The starting design was a 120-residue nanobody against S-protein homolog 13 (SPH13) from Arabidopsis thaliana, and it sat with all three CDRs touching the target. Every structure and outcome here was computed by a model, and none was measured experimentally.

Target sequence: GRLELKNEISGVASVRKAKLAVRCWSNEDDLGWNMLKPKQSRIWKFTTMNMWPFQKTEFRCQFRSGFGTTNEDVVTVFSVKDGFRKQCGVGGDECFWVAKRDGFYLRRIVKDGGGDSRKKYVDVLKSKWVWKW

Starting nanobody: QVQLQESGGGLVQAGGSLRLSCAASGFTFDEVAMGWYRQAPGKEREFVASFSWNGNTWYADSVKGRFTISRDNAKNTVYLQMNSLKPEDTAVYYCARLEFDSHDWTYDYWGQGTQVTVSS

Here is the predicted structure of the unmutated complex.
Amino acid sequence: GRLELKNEISGVASVRKAKLAVRCWSNEDDLGWNMLKPKQSRIWKFTTMNMWPFQKTEFRCQFRSGFGTTNEDVVTVFSVKDGFRKQCGVGGDECFWVAKRDGFYLRRIVKDGGGDSRKKYVDVLKSKWVWKW
Amino acid sequence: QVQLQESGGGLVQAGGSLRLSCAASGFTFDEVAMGWYRQAPGKEREFVASFSWNGNTWYADSVKGRFTISRDNAKNTVYLQMNSLKPEDTAVYYCARLEFDSHDWTYDYWGQGTQVTVSS
Repeated sequence: GRLELKNEISGVASVRKAKLAVRCWSNEDDLGWNMLKPKQSRIWKFTTMNMWPFQKTEFRCQFRSGFGTTNEDVVTVFSVKDGFRKQCGVGGDECFWVAKRDGFYLRRIVKDGGGDSRKKYVDVLKSKWVWKW
Repeated sequence: QVQLQESGGGLVQAGGSLRLSCAASGFTFDEVAMGWYRQAPGKEREFVASFSWNGNTWYADSVKGRFTISRDNAKNTVYLQMNSLKPEDTAVYYCARLEFDSHDWTYDYWGQGTQVTVSS
């Protein structure tokens, strides 16, 4: 499996406001708060574990930007549950998320474009940024 | 030097209105978030209202629908329009600047406060 979070926040005068603070964890790992600069990604590559006691079921994240946070404080960004995997697009084993100026998006890979170097995406809004401070 | 100066407080009867002002200097006003907080005698300071640098607002439940936060960037001034005032709104009102530090919005500068007293 593969999980990518990318910061594509742009169109702001201050680089500080274009940064994205991210805290992600799974059942086994919590790396605390990390900062993504504009155009920066955080990538996790992993084997989906279905064997007790190492069953990895989901990755969850909190997001904070200069524009606010997601509507839900904790967002599931990857899960082995069948209902979730279908949302990530073809195969369901790779999920891409993109932070933009107006909100947080699921980037679905729907099929390869012409040639191997081109892919087609549909960005689906998950949450607009919400100011809560 | 960052300076925040509140004004517009006073004595008002319940049901009345006041508009508080916060004059700001010493920083770029249109790129920061600002808020209003209040402290009643013997109580901890509590959140009232805020706006983000791009104009999104947030209110405490106790003031929603009655108070409106706004700004005038040309005058470097934040306002709090307070309508339908109640005796429980009696407090010293503080203007504050909010800053995004690392992973949280925190306040780094405060005004001296202005007293609001609502009589029954």

Numbering runs sequentially along each chain, without an antibody scheme. The nanobody gathered Ala33, Phe47, Ser50, Ser52, Asn56, Trp58, Leu98 and Trp105 around the target's C-terminal Trp131 and Trp133. CDR3 also lay against the target strand carrying Arg64 and Ser65, while binder Glu31, Trp53 and Glu99 reached the helix carrying Arg16 and Lys17. Each trial was built on, and compared with, the best design so far, called the baseline.

Trial 1 made E31D and V32Y in CDR1. Glu31 had a backbone hydrogen bond to target Lys17, and Val32 had no consistent partner. By the model, the variant was more likely to bind, and it became the baseline. Asp31 formed a salt bridge with Lys17 and a backbone hydrogen bond to target Arg16, against which Tyr32 now rested. An acid and an aromatic ring plausibly both suited this basic helix, though their contributions were not separated.

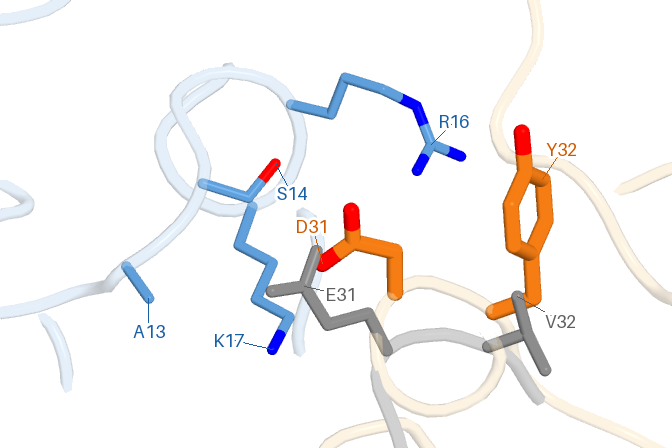
E31D and V32Y beside target Arg16 and Lys17, with old side chains in gray, new ones in orange and target residues in blue. Each close-up shows one of several predicted models, with close polar atoms joined by dashes; a bond that most other predictions lack is treated as absent in the text.

Trial 2 combined Y32V with D104T, replacing the ring against target Arg16 and the acid paired with target Arg64. The model rated this far less likely to bind and could not place it reliably. Since the starting design had docked with Val32, the lost salt bridge was the stronger suspect.

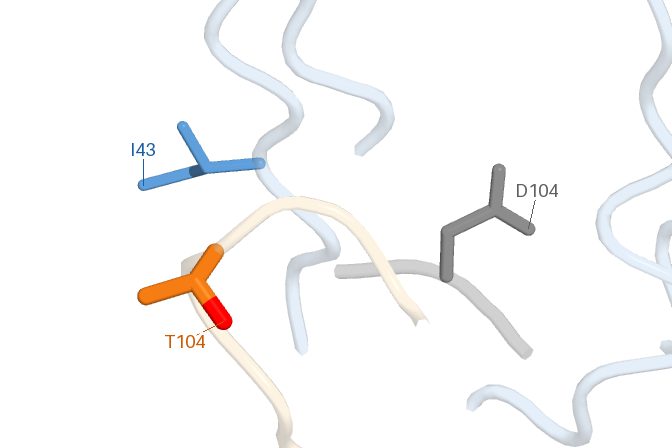
D104T with target Ile43, the baseline overlaid on the variant's pose.

In trial 3 the edits were W58H and F100Q. Trp58 had lain against target Trp131 and Lys132, and Phe100 against Lys19, Arg64, Ser65 and Gly66. Predicted binding became far less likely, with no trustworthy arrangement to inspect. Both edits put smaller, more polar groups in place of broad rings, so either could have cost important packing.

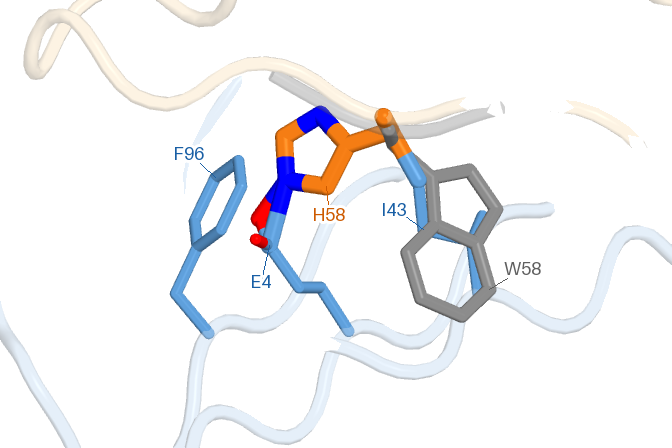
W58H with target Glu4, Ile43 and Phe96, the baseline overlaid on the variant's pose.

Trial 4 paired N56M with W105F. Both old residues touched target Trp131, and Trp105 also reached Gly66 and Trp133. This design was much less likely to bind, according to the model, and its placement was uncertain. Phenylalanine may have been too small to span the same surface, although the methionine could also have contributed.

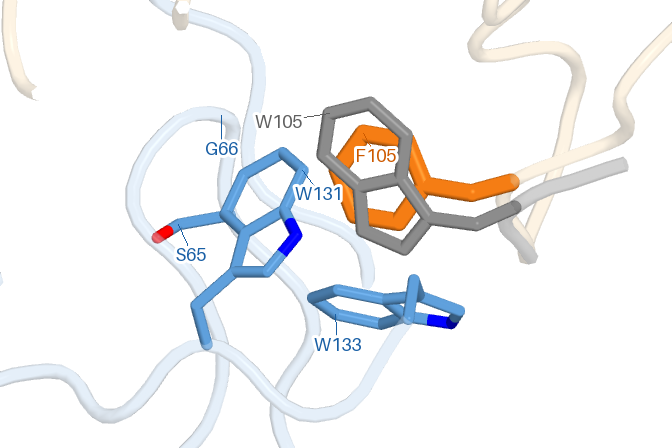
W105F with target Ser65, Gly66, Trp131 and Trp133.

Trial 5 tried Y32V and W105M, changing the residue on target Arg16 and the one against Gly66 and the terminal tryptophans. The computed likelihood of binding fell sharply, and no clear binding mode emerged. A flexible methionine probably could not stand in for a flat indole, but Tyr32 was lost at the same time.

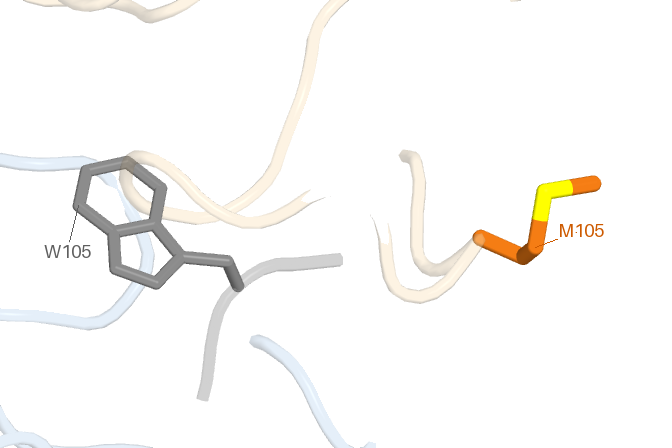
W105M, with the baseline overlaid on the variant's pose.

Trial 6 introduced W58Y and H103T. Trp58 had contacted target Trp131 and Lys132, while His103 touched target Trp33 and made a backbone hydrogen bond to Arg64. The model found the pair more likely to bind, so both edits were carried forward. Tyr58 kept the old partners and added Trp133. Thr103 likewise kept its predecessor's contacts and added target Ala21, Asn34 and Met35. Nearby, binder Phe100 reached Ala21, Asp104 packed against Arg64, and Trp105 gained a hydrogen bond to the backbone of Ser65. The compact threonine may have let CDR3 settle closer, though Tyr58 could share the credit.

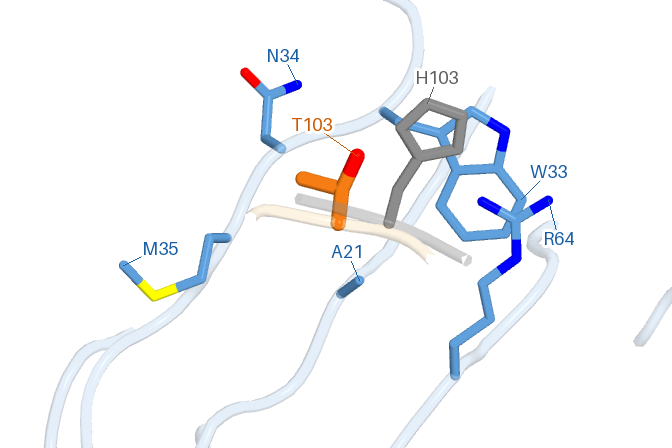
H103T among target Ala21, Trp33, Asn34, Met35 and Arg64.

Trial 7 made N56Y and T103W. Asn56 had leaned on target Trp131, and Thr103 held the contacts just described. The result was less likely to bind, by the model, and was not kept. Tyr56 still touched Trp131, but Trp103 lost Ala21 and the backbone bond to Arg64. Despite some gains elsewhere, binder Trp53, Tyr58 and Phe100 also lost packing. Extra bulk at either position could have nudged the loops out of place.

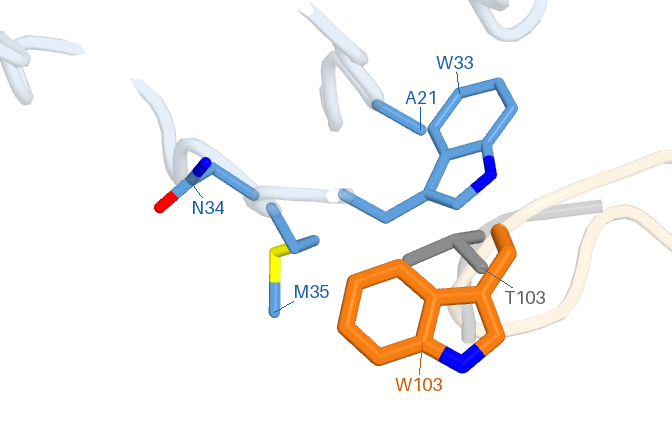
T103W with target Ala21, Trp33, Asn34 and Met35.

Trial 8 was the single edit A33W, at a binder alanine lying against target Trp131. The model judged it far less likely to bind and gave no dependable complex. Most likely the target's indole needed the room that a methyl group left free.

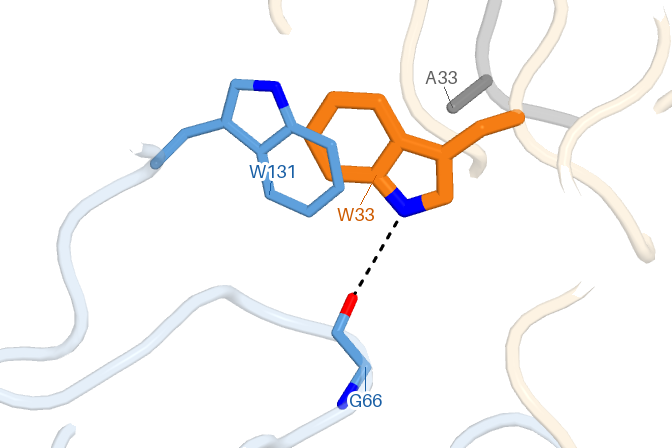
The binder's A33W edit with target Gly66 and Trp131.

Trial 9 tested T57R, where the threonine only grazed target Trp131. Binding came out far less likely in the prediction. Arg57 found no stable partner, and the binder lost the Asp31 salt bridge to Lys17, the Trp53 hydrogen bond to the Gly66 backbone and the Tyr58 contact with Trp131. Binder Asp30 and Trp53 did pick up contacts on the helix. The effect appeared indirect, and the local contacts did not explain it.

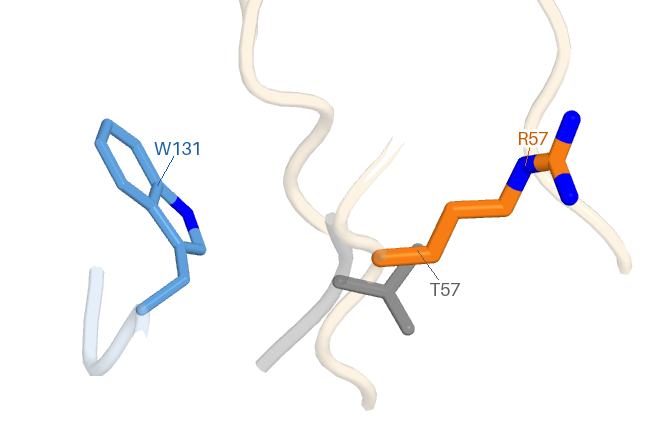
T57R near target Trp131.

Trial 10 made S52E, at another serine packed against target Trp131 alongside Ser50. By the model this was far less likely to bind, with no convincing docked position. A longer, charged side chain probably fitted poorly beside the indole.

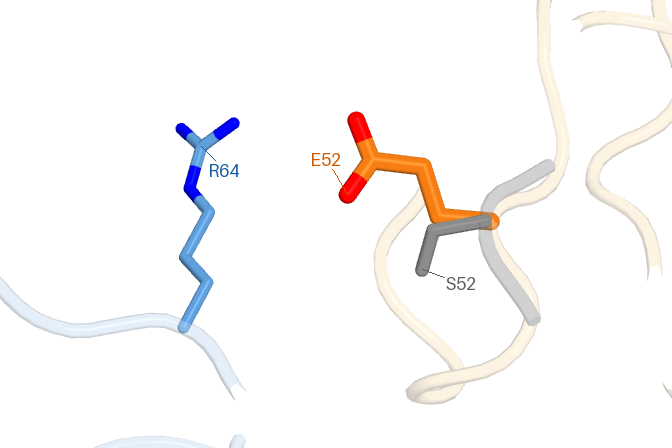
S52E with target Arg64, the baseline overlaid on the variant's pose.

In trial 11, S50R replaced a serine that hydrogen-bonded to target Trp131 and the backbone of Trp133. The modelled chance of binding dropped steeply, and the geometry was too uncertain to interpret. Arginine presumably disrupted those short bonds and crowded the target's tail.

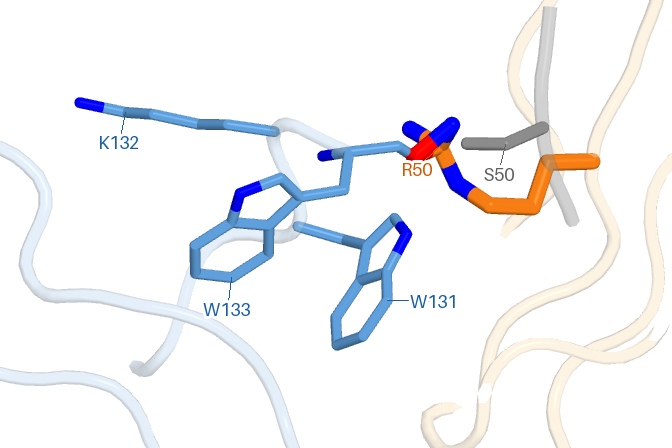
S50R with target Trp131, Lys132 and Trp133.

Trial 12 combined F51I and N54E. Phe51 had only brushed target Trp131, and Asn54 rested on target Phe67. The model made this variant slightly more likely to bind, and it became the baseline. Ile51 remained marginal to the interface, while Glu54 kept Phe67 and added a salt bridge to target Arg101. Binder Asp31 gained packing on Lys17, and Trp53 lost its hydrogen bond to Gly66. The new charge pair was the most evident explanation, but neither edit was tested alone.

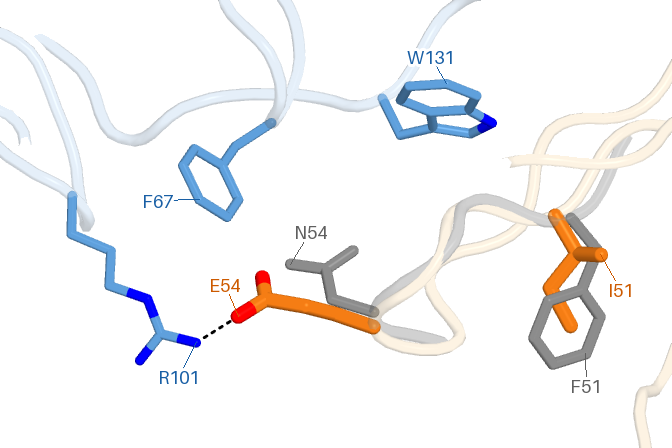
N54E and F51I with target Phe67, Arg101 and Trp131.

Trial 13 made N56L and W105T. Asn56 touched target Trp131, while Trp105 packed against Gly66, Trp131 and Trp133 and bonded to the Ser65 backbone. The variant was far less likely to bind, by the model, which could not settle on a placement. Threonine probably left much of the indole's space empty, with the leucine's effect unknown.

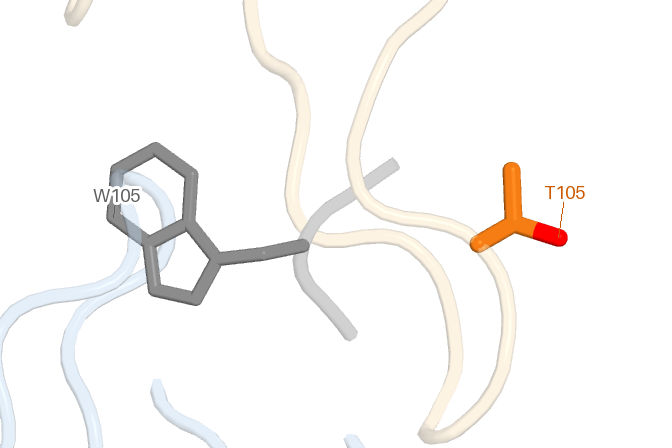
W105T, with the baseline overlaid on the variant's pose.

Trial 14 paired W105T with Y58D, altering that same tryptophan and the tyrosine lying along target Trp131, Lys132 and Trp133. Again the prediction was that binding was far less likely, and no reliable complex formed. Removing both rings probably deprived the target's tail of much of its cover.

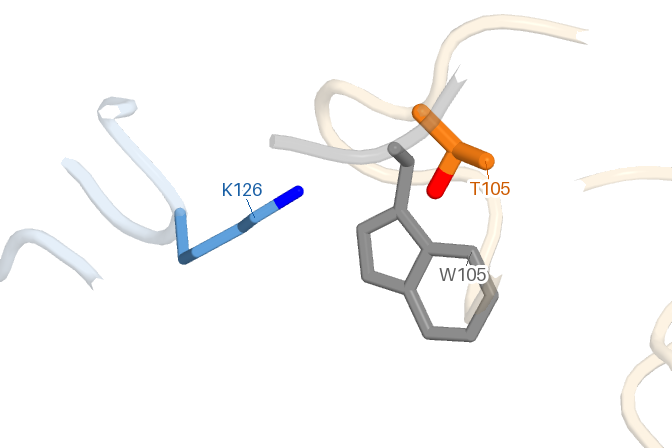
W105T with target Lys126, the baseline overlaid on the variant's pose.

Trial 15 made S50N and I51F. Ser50 hydrogen-bonded to target Trp131, which Ile51 scarcely reached. The model considered this design far less likely to bind. Yet Asn50 kept the hydrogen bond, packed against Trp131 and bonded to the Trp133 backbone, and binder Asp104 also gained a bond to Trp133. Farther away, Trp53 lost target Phe67, and Phe100 and Thr103 lost target Ala21. Earlier baselines had tolerated Phe51, so the larger asparagine may have shifted the nanobody, gaining local contacts at the expense of the overall fit.

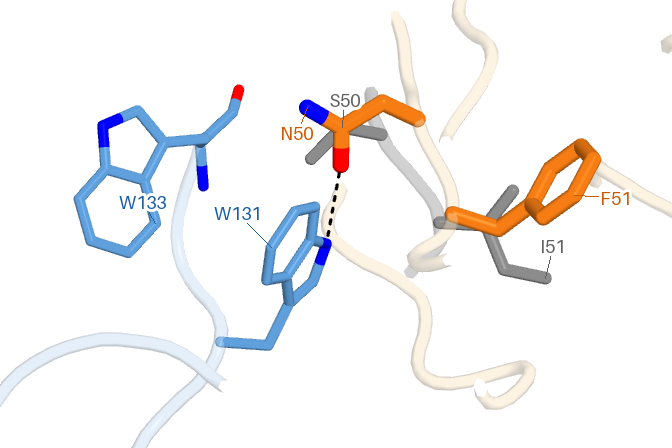
S50N and I51F with target Trp131 and Trp133.

The best design overall was the one from trial 12, carrying E31D, V32Y, F51I, N54E, W58Y and H103T. By the model it was far more likely to bind than the start, with moderate confidence in its interface.

Final nanobody: QVQLQESGGGLVQAGGSLRLSCAASGFTFDDYAMGWYRQAPGKEREFVASISWEGNTYYADSVKGRFTISRDNAKNTVYLQMNSLKPEDTAVYYCARLEFDSTDWTYDYWGQGTQVTVSS

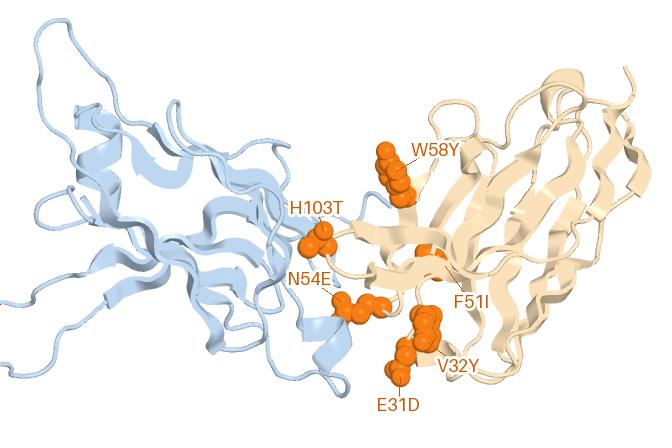
The whole final complex, with the target in pale blue, the binder in pale orange and side chains that differ from the start as orange spheres.

The predictions favored a binder that enclosed target Trp131 and Trp133 with small side chains at positions 33, 50 and 52 and aromatic ones at 58 and 105, supported by Phe47 and Leu98. Along the target's Arg64 strand and neighbouring surface, they favored Phe100 and a compact Thr103. Acids faced the target's basic residues, with Asp31 at Lys17, Glu54 at Arg101, Glu99 at Arg16 and Asp104 at Arg64, and Tyr32 added packing on Arg16. They disfavored bulky or long charged residues at 33, 50 and 52, and arginine at 57. Every variant that replaced Phe100, Asp104 or Trp105 was also far less likely to bind by the model, though each carried a second edit.